# Variants of a minibinder against a MaoC-like domain-containing protein

The target was a MaoC-like domain-containing protein from Bacillaceae.

Target sequence: MELPIIYISEIKENQITAYGNMAEDFNPIHFDKQAAKNAGFSERVVHGMMTMGISTKLIAPWLTNHWSIKEFESSFLHPLFIGDSLTISGEIYERTCSQVRISFKGVNQEGQVIISGKTLFER

Starting binder sequence: RRLGYARLTIIAPRESPKGELIFTAIRIDSKGKKSPGFFIFSPKDDDALFVLAKRSAEEQLDLVREAAAAE

In silico complex, binder last:
Amino acid sequence: MELPIIYISEIKENQITAYGNMAEDFNPIHFDKQAAKNAGFSERVVHGMMTMGISTKLIAPWLTNHWSIKEFESSFLHPLFIGDSLTISGEIYERTCSQVRISFKGVNQEGQVIISGKTLFER
Amino acid sequence: RRLGYARLTIIAPRESPKGELIFTAIRIDSKGKKSPGFFIFSPKDDDALFVLAKRSAEEQLDLVREAAAAE
């Protein structure tokens, strides 16, 4: 089965606010442009864990068809900013009757890799 | 040159009355620090989030096992 490509055309401020509230992650680099600039960023930074959560769209059909995630691993390689786009793609690199292993990455509009990871899911 | 790292180990899946898939999980950072929580996937929105739990992973396992035994 081919994996979908997930495209988010623009990360919006209200998404970051909702995520921060639900995850209780209030680091000011996500919400305050001056705090982000003081930390060396050009804009407010999207939560890494939010981009990890978005990456699960790659495997949504399995999750709704009785497969369970067993491991989900991500490295955050470049900041993603409010207003950026995000394109997530992946590759199945191991498949048995009961296990699937996927590697994935997310890139911004400039081709920079934001997130890289692997997931294992089973039935 | 990694800016951050997270690994989630999923312990027990379940489904909420609203159809969310809830995965009890342990988040492990690059220094090996473990933080218990929930990985919640909403099939309606095809979105997921990790929410830190304010209890230990062992307590989470007990709650999940008790819920499974009650069925």

All structures and binding outcomes below were computed, and none was measured.

1. Mutant Y5A was predicted to lower affinity relative to the starting design. Binder Tyr5, in the first strand, had packed against and hydrogen-bonded to target Glu73. Alanine can replace neither the ring nor its hydroxyl, which may explain why no reliable bound arrangement emerged.

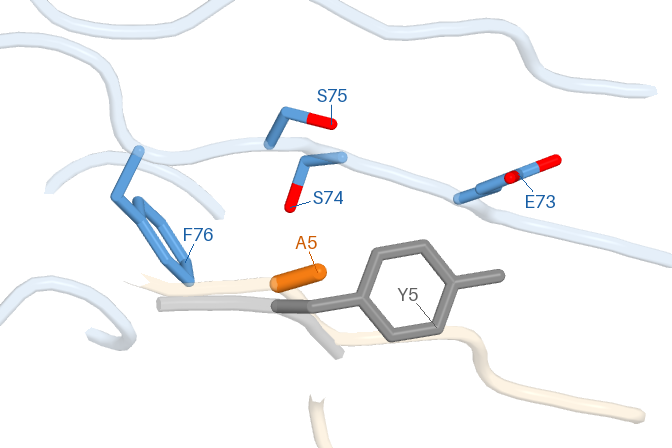
Y5A near target Glu73 to Phe76, with the old side chain gray, the new one orange and target residues blue. Here and below, any dashes link polar atoms that lie close in one sampled model; the description keeps to bonds found in a majority of the models.

2. When A6L was introduced, predicted binding weakened. Binder Ala6 had paired its backbone with that of target Ser74, whereas the mutant could not be placed with confidence. Leucine was probably too bulky beside the paired strands.

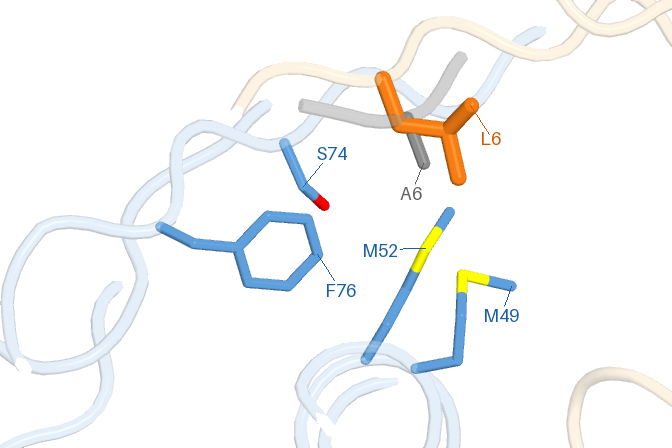
A6L with target Met49, Met52, Ser74 and Phe76.

3. Compared with the starting design, D45E produced much tighter predicted binding and was carried forward. This loop residue kept its backbone hydrogen bond to target Lys57. Binder Pro13 and Leu49 gained packing against target Ser68 and Ala23, respectively, while binder Lys54 lost its salt bridge to target Glu24. These shifts did not readily explain so large a gain.

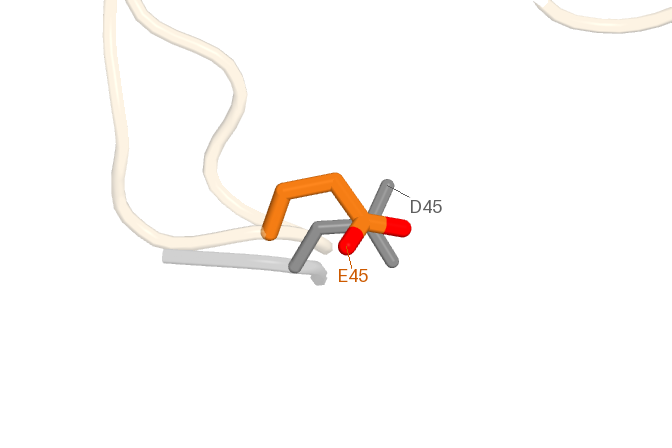
D45E, with no target residue near enough to be drawn.

4. Following I10M, the modelled complex was about equally stable, and Ile10 was retained. Methionine preserved the backbone bond to target Lys70 and the packing on target Ile69, while its other packing contact moved from Lys70 to Phe72. Either hydrophobic side chain appeared acceptable.

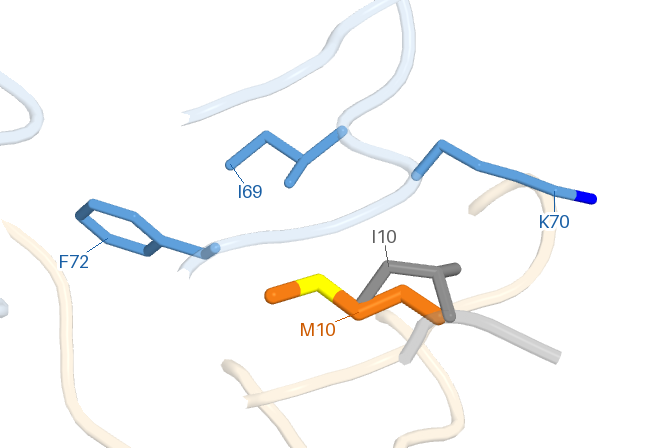
I10M with target Ile69, Lys70 and Phe72.

5. The E71L mutant was predicted to engage the target far less strongly than the best design so far. The binder's last residue left target Ala18 for Gln15, Met50 and Ile54, and binder Ala6, Pro13 and Leu21 lost packing contacts. The new hydrophobic contacts apparently did not repay this rearrangement.

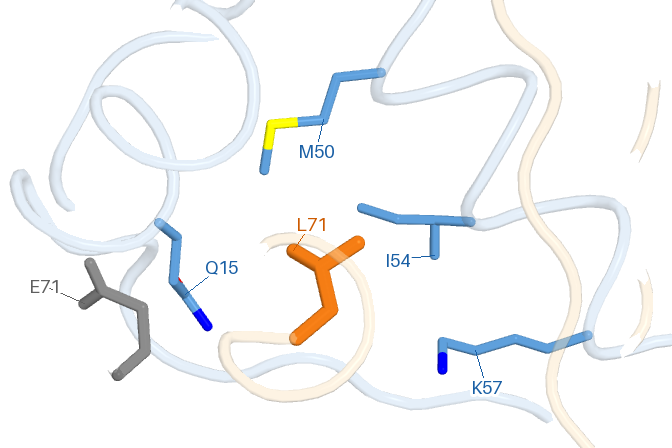
E71L with target Gln15, Met50, Ile54 and Lys57, the old binder superposed on the new pose.

6. Mutant D46K+E71L was predicted to enhance affinity, and both changes were kept. Binder Lys46 still packed against target Ala60 but lacked the backbone bond that Asp46 had made to target Lys57, and binder Leu71 lay against target Met50. Since E71L alone had been unfavorable, D46K made the difference in that background, although the contacts did not show how.

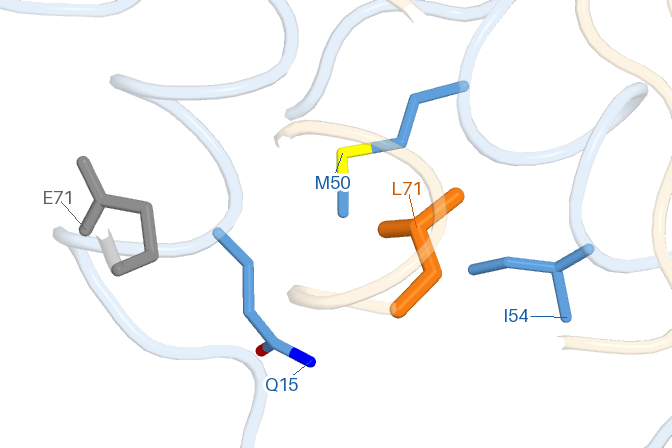
E71L with target Gln15, Met50 and Ile54, the old binder superposed on the new pose.

7. With P13Y+E45I introduced, predicted binding weakened greatly. Binder Tyr13 still touched target Ser68, and binder Ile45 kept the backbone bond to target Lys57. Only the contact of binder Phe39 with target Met52 disappeared, leaving the loss largely unexplained and assignable to neither change alone.

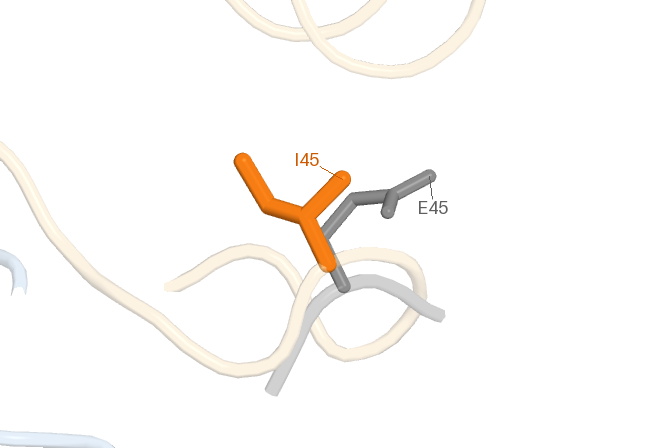
E45I, with no target residue within drawing range.

8. Compared with the best design so far, A48L+F50L produced much looser predicted binding. Binder Leu48 reached beyond target Thr56 to Ile59 and Leu63, and binder Leu50 kept target Met49 while adding Met52 and a backbone bond to Tyr19. However, binder Arg7 lost its salt bridge to target Glu71. Together, the reshaped side chains may have disturbed the fit.

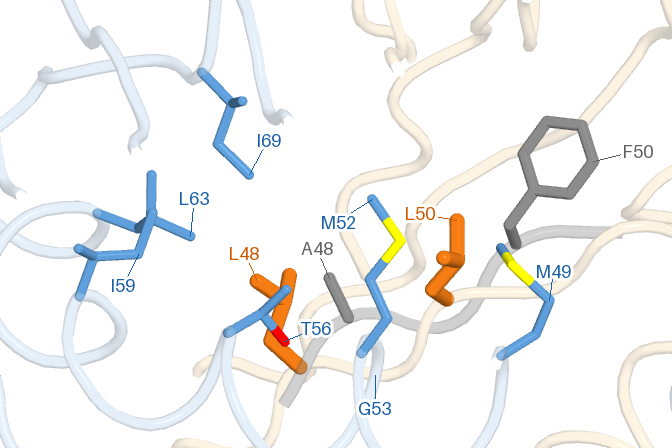
A48L+F50L with target residues including Met49, Met52, Thr56, Ile59 and Leu63.

9. Following K46V, the modelled complex was far less stable. Binder Lys46 had rested against target Ala60, but the mutant had no dependable binding geometry. Short, branched valine may suit this position poorly, although no contacts could be assigned to check this.

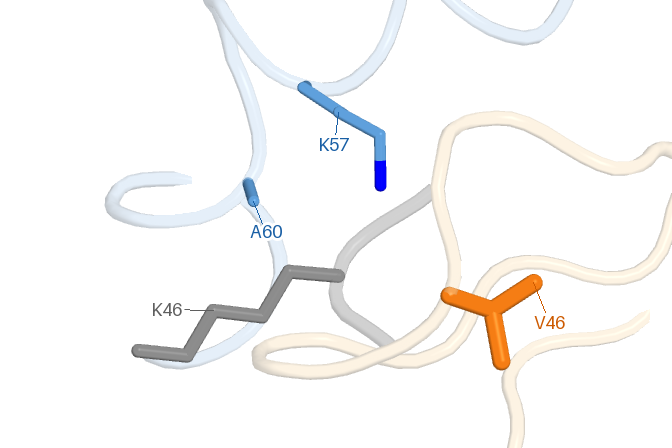
K46V with target Lys57 and Ala60, the mutant superposed on the earlier design's pose.

10. The I10E mutant was predicted to bind far less strongly than the best design so far. Binder Ile10 had packed against target Ile69 and Lys70 and bonded to the latter's backbone. Glu10 held no consistent contact, and binder Ile11 met those residues instead. Unlike methionine, a charged side chain was probably costly to bury here.

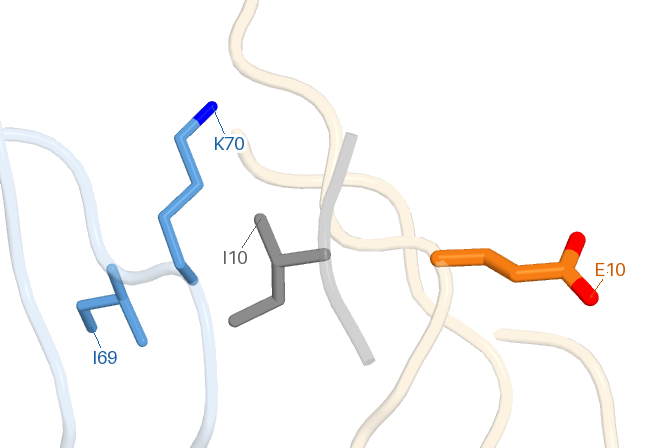
I10E with target Ile69 and Lys70.

11. Mutant F39V was predicted to lower affinity sharply. The ring of binder Phe39, in the fourth strand, had spanned target Met52 and Thr56 on a helix and Ile69 and Phe72 on a strand. Valine made no lasting contact, presumably being too short to reach this largely hydrophobic patch.

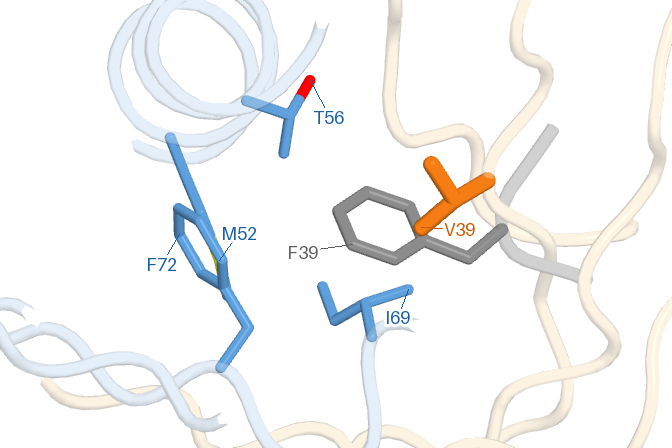
F39V with target Met52, Thr56, Ile69 and Phe72.

12. When F39I was introduced, predicted binding weakened greatly. Isoleucine only grazed target Ile69 and, as with valine, the salt bridge from binder Arg7 to target Glu71 was lost. Hydrophobicity without the reach of the ring seemed insufficient.

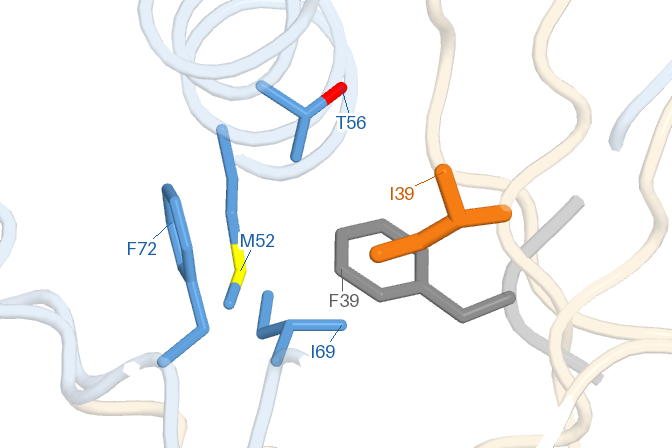
F39I with target Met52, Thr56, Ile69 and Phe72.

13. Relative to the best design so far, F50V gave much looser predicted binding. Binder Val50, in the fifth strand, still touched target Met49 and added a backbone bond to target Tyr19. A small aliphatic group probably covered the methionine less well than an aromatic face had.

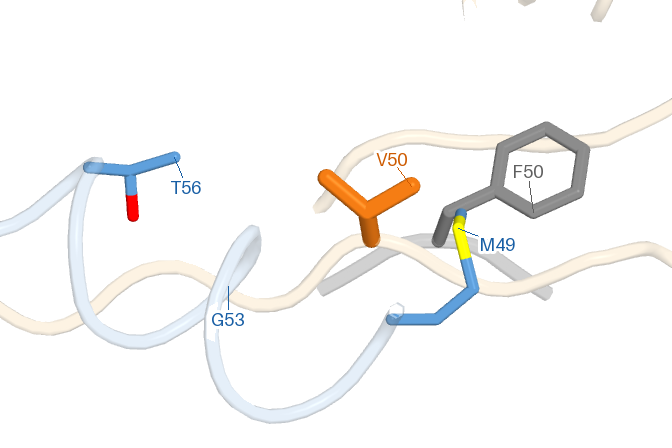
F50V with target Met49, Gly53 and Thr56.

14. Following A67L, the modelled complex was much less stable. Ala67, in the binder's helix, had packed against target Met22. Leucine also reached target Tyr19, but binder Leu63 lost its own contact with Met22, suggesting that the extra bulk wedged the helices apart.

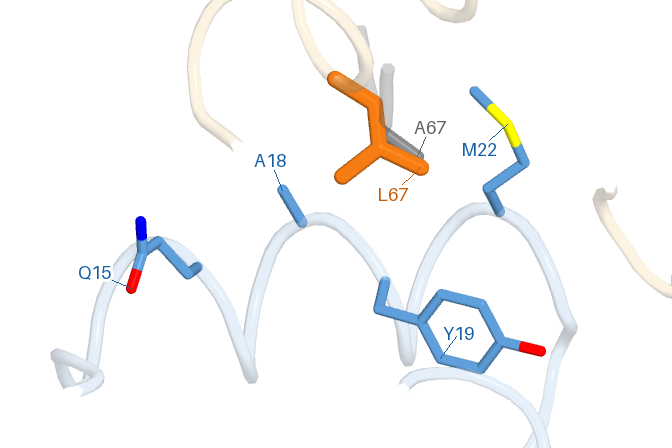
A67L with target Gln15, Ala18, Tyr19 and Met22.

15. The A6D+F23L mutant was predicted to engage the target far more weakly than the best design so far. Binder Asp6 kept the backbone bond to target Ser74 and touched Phe76, while binder Leu23 kept target Ile69 but lost Ser68. Binder Phe39 also left target Ile69 and Phe72. A carboxylate in hydrophobic surroundings, the missing ring or both could have been responsible.

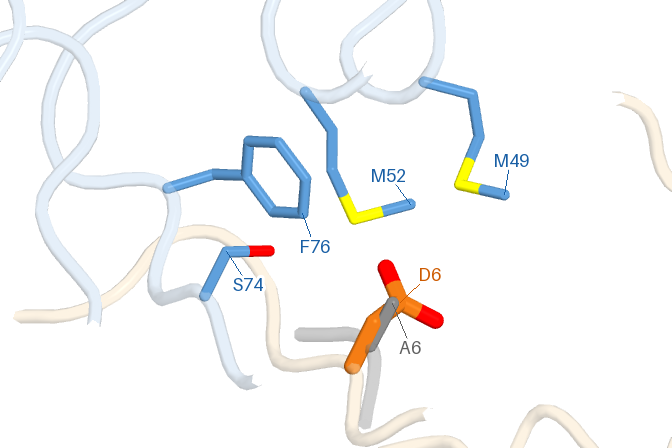
A6D with target Met49, Met52, Ser74 and Phe76.

16. Mutant D47V was predicted to enhance affinity and was carried forward. Binder Val47 gave up the aspartate's salt bridge to target Lys57 but still packed against that residue. Binder Leu71 gained a backbone bond to the same lysine and binder Leu63 met target Asn21, although binder Phe23 and Phe39 lost some packing. The charge pair was apparently dispensable, perhaps because valine suits both a strand and lysine's aliphatic stem.

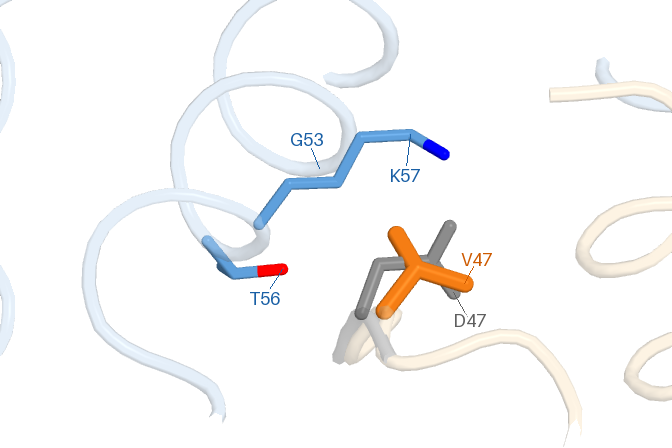
D47V with target Gly53, Thr56 and Lys57.

17. With A70Q introduced, predicted binding stayed about the same, and Ala70 was retained. At the end of the binder's helix, glutamine preserved the contacts with target Gln15, hydrogen-bonded to Asn14 and packed against Ala18. Competition from water may have left little net benefit.

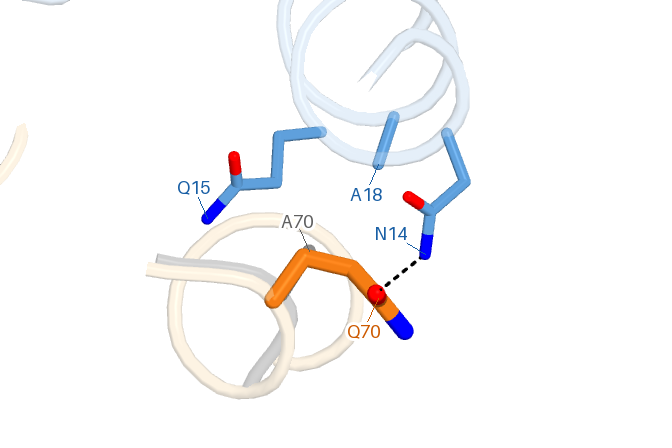
A70Q with target Asn14, Gln15 and Ala18.

18. Compared with the best design so far, A48S produced roughly equivalent predicted binding and was not adopted. Binder Ser48 matched alanine's packing and backbone bond with target Thr56, suggesting that either small side chain fitted.

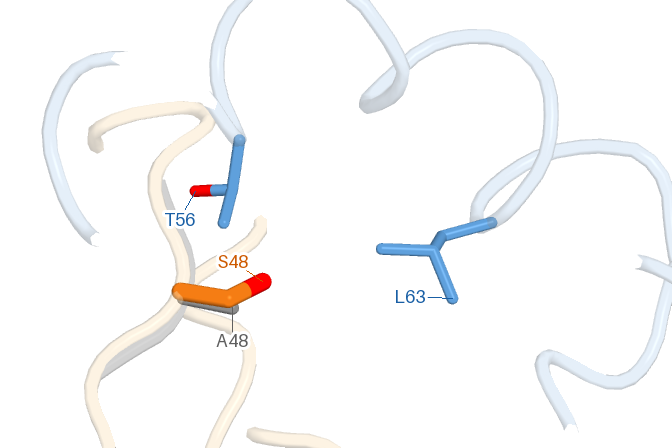
A48S with target Thr56 and Leu63.

19. Following V47T, the modelled complex was about as stable as before, and Val47 was retained. Binder Thr47 hydrogen-bonded to target Lys57 instead of packing against it, and a backbone bond to that lysine passed from binder Leu71 to Glu45. The similarly shaped side chains seemed to offer an even trade.

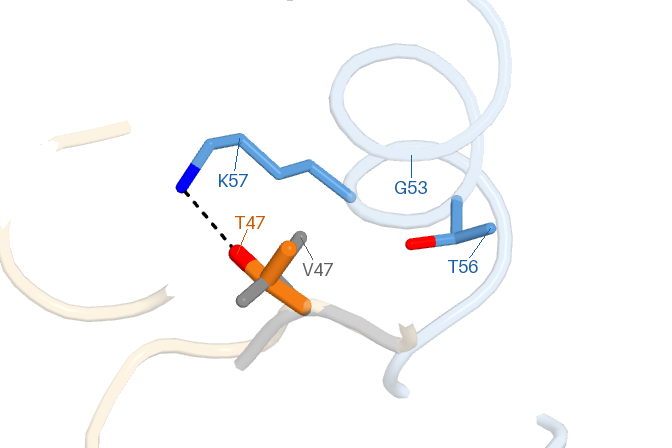
V47T with target Gly53, Thr56 and Lys57.

The best design overall was mutant 16, which carried D45E+D46K+D47V+E71L. Its interface was modelled with confidence, and its predicted binding was far better than that of the starting design.

Final binder sequence: RRLGYARLTIIAPRESPKGELIFTAIRIDSKGKKSPGFFIFSPKEKVALFVLAKRSAEEQLDLVREAAAAL

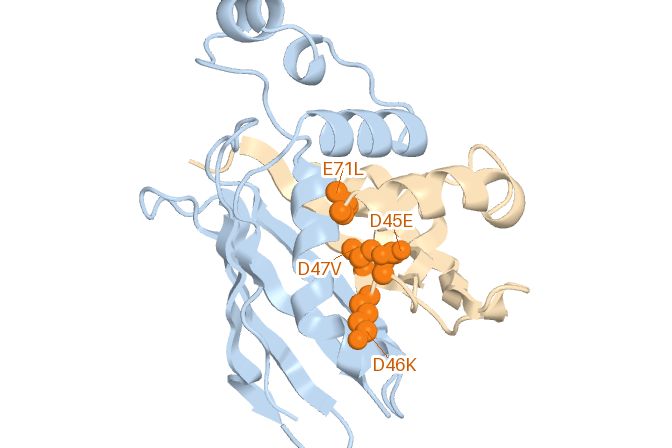
The final complex, with the target pale blue, the binder pale orange and side chains that differ from the start as orange spheres.

Overall, the predictions favored a binder whose first strand paired with the target backbone from Lys70 to Phe76, with tyrosine at position 5, small alanine at 6 and hydrophobic isoleucine or methionine at 10. They favored phenylalanine at binder position 39, against target Thr56 and Ile69, and at 50, against target Met49. Compact residues sufficed along the target's helices: valine or threonine at binder position 47, alanine or serine at 48, and alanine at 67. Binder Glu45 was preferred for unclear reasons, and Leu71 was favored only alongside Lys46. The predictions argued against added bulk at binder positions 6 and 67, a negative charge at 10, valine at 46, and smaller aliphatic replacements for the rings at 5, 39 and 50.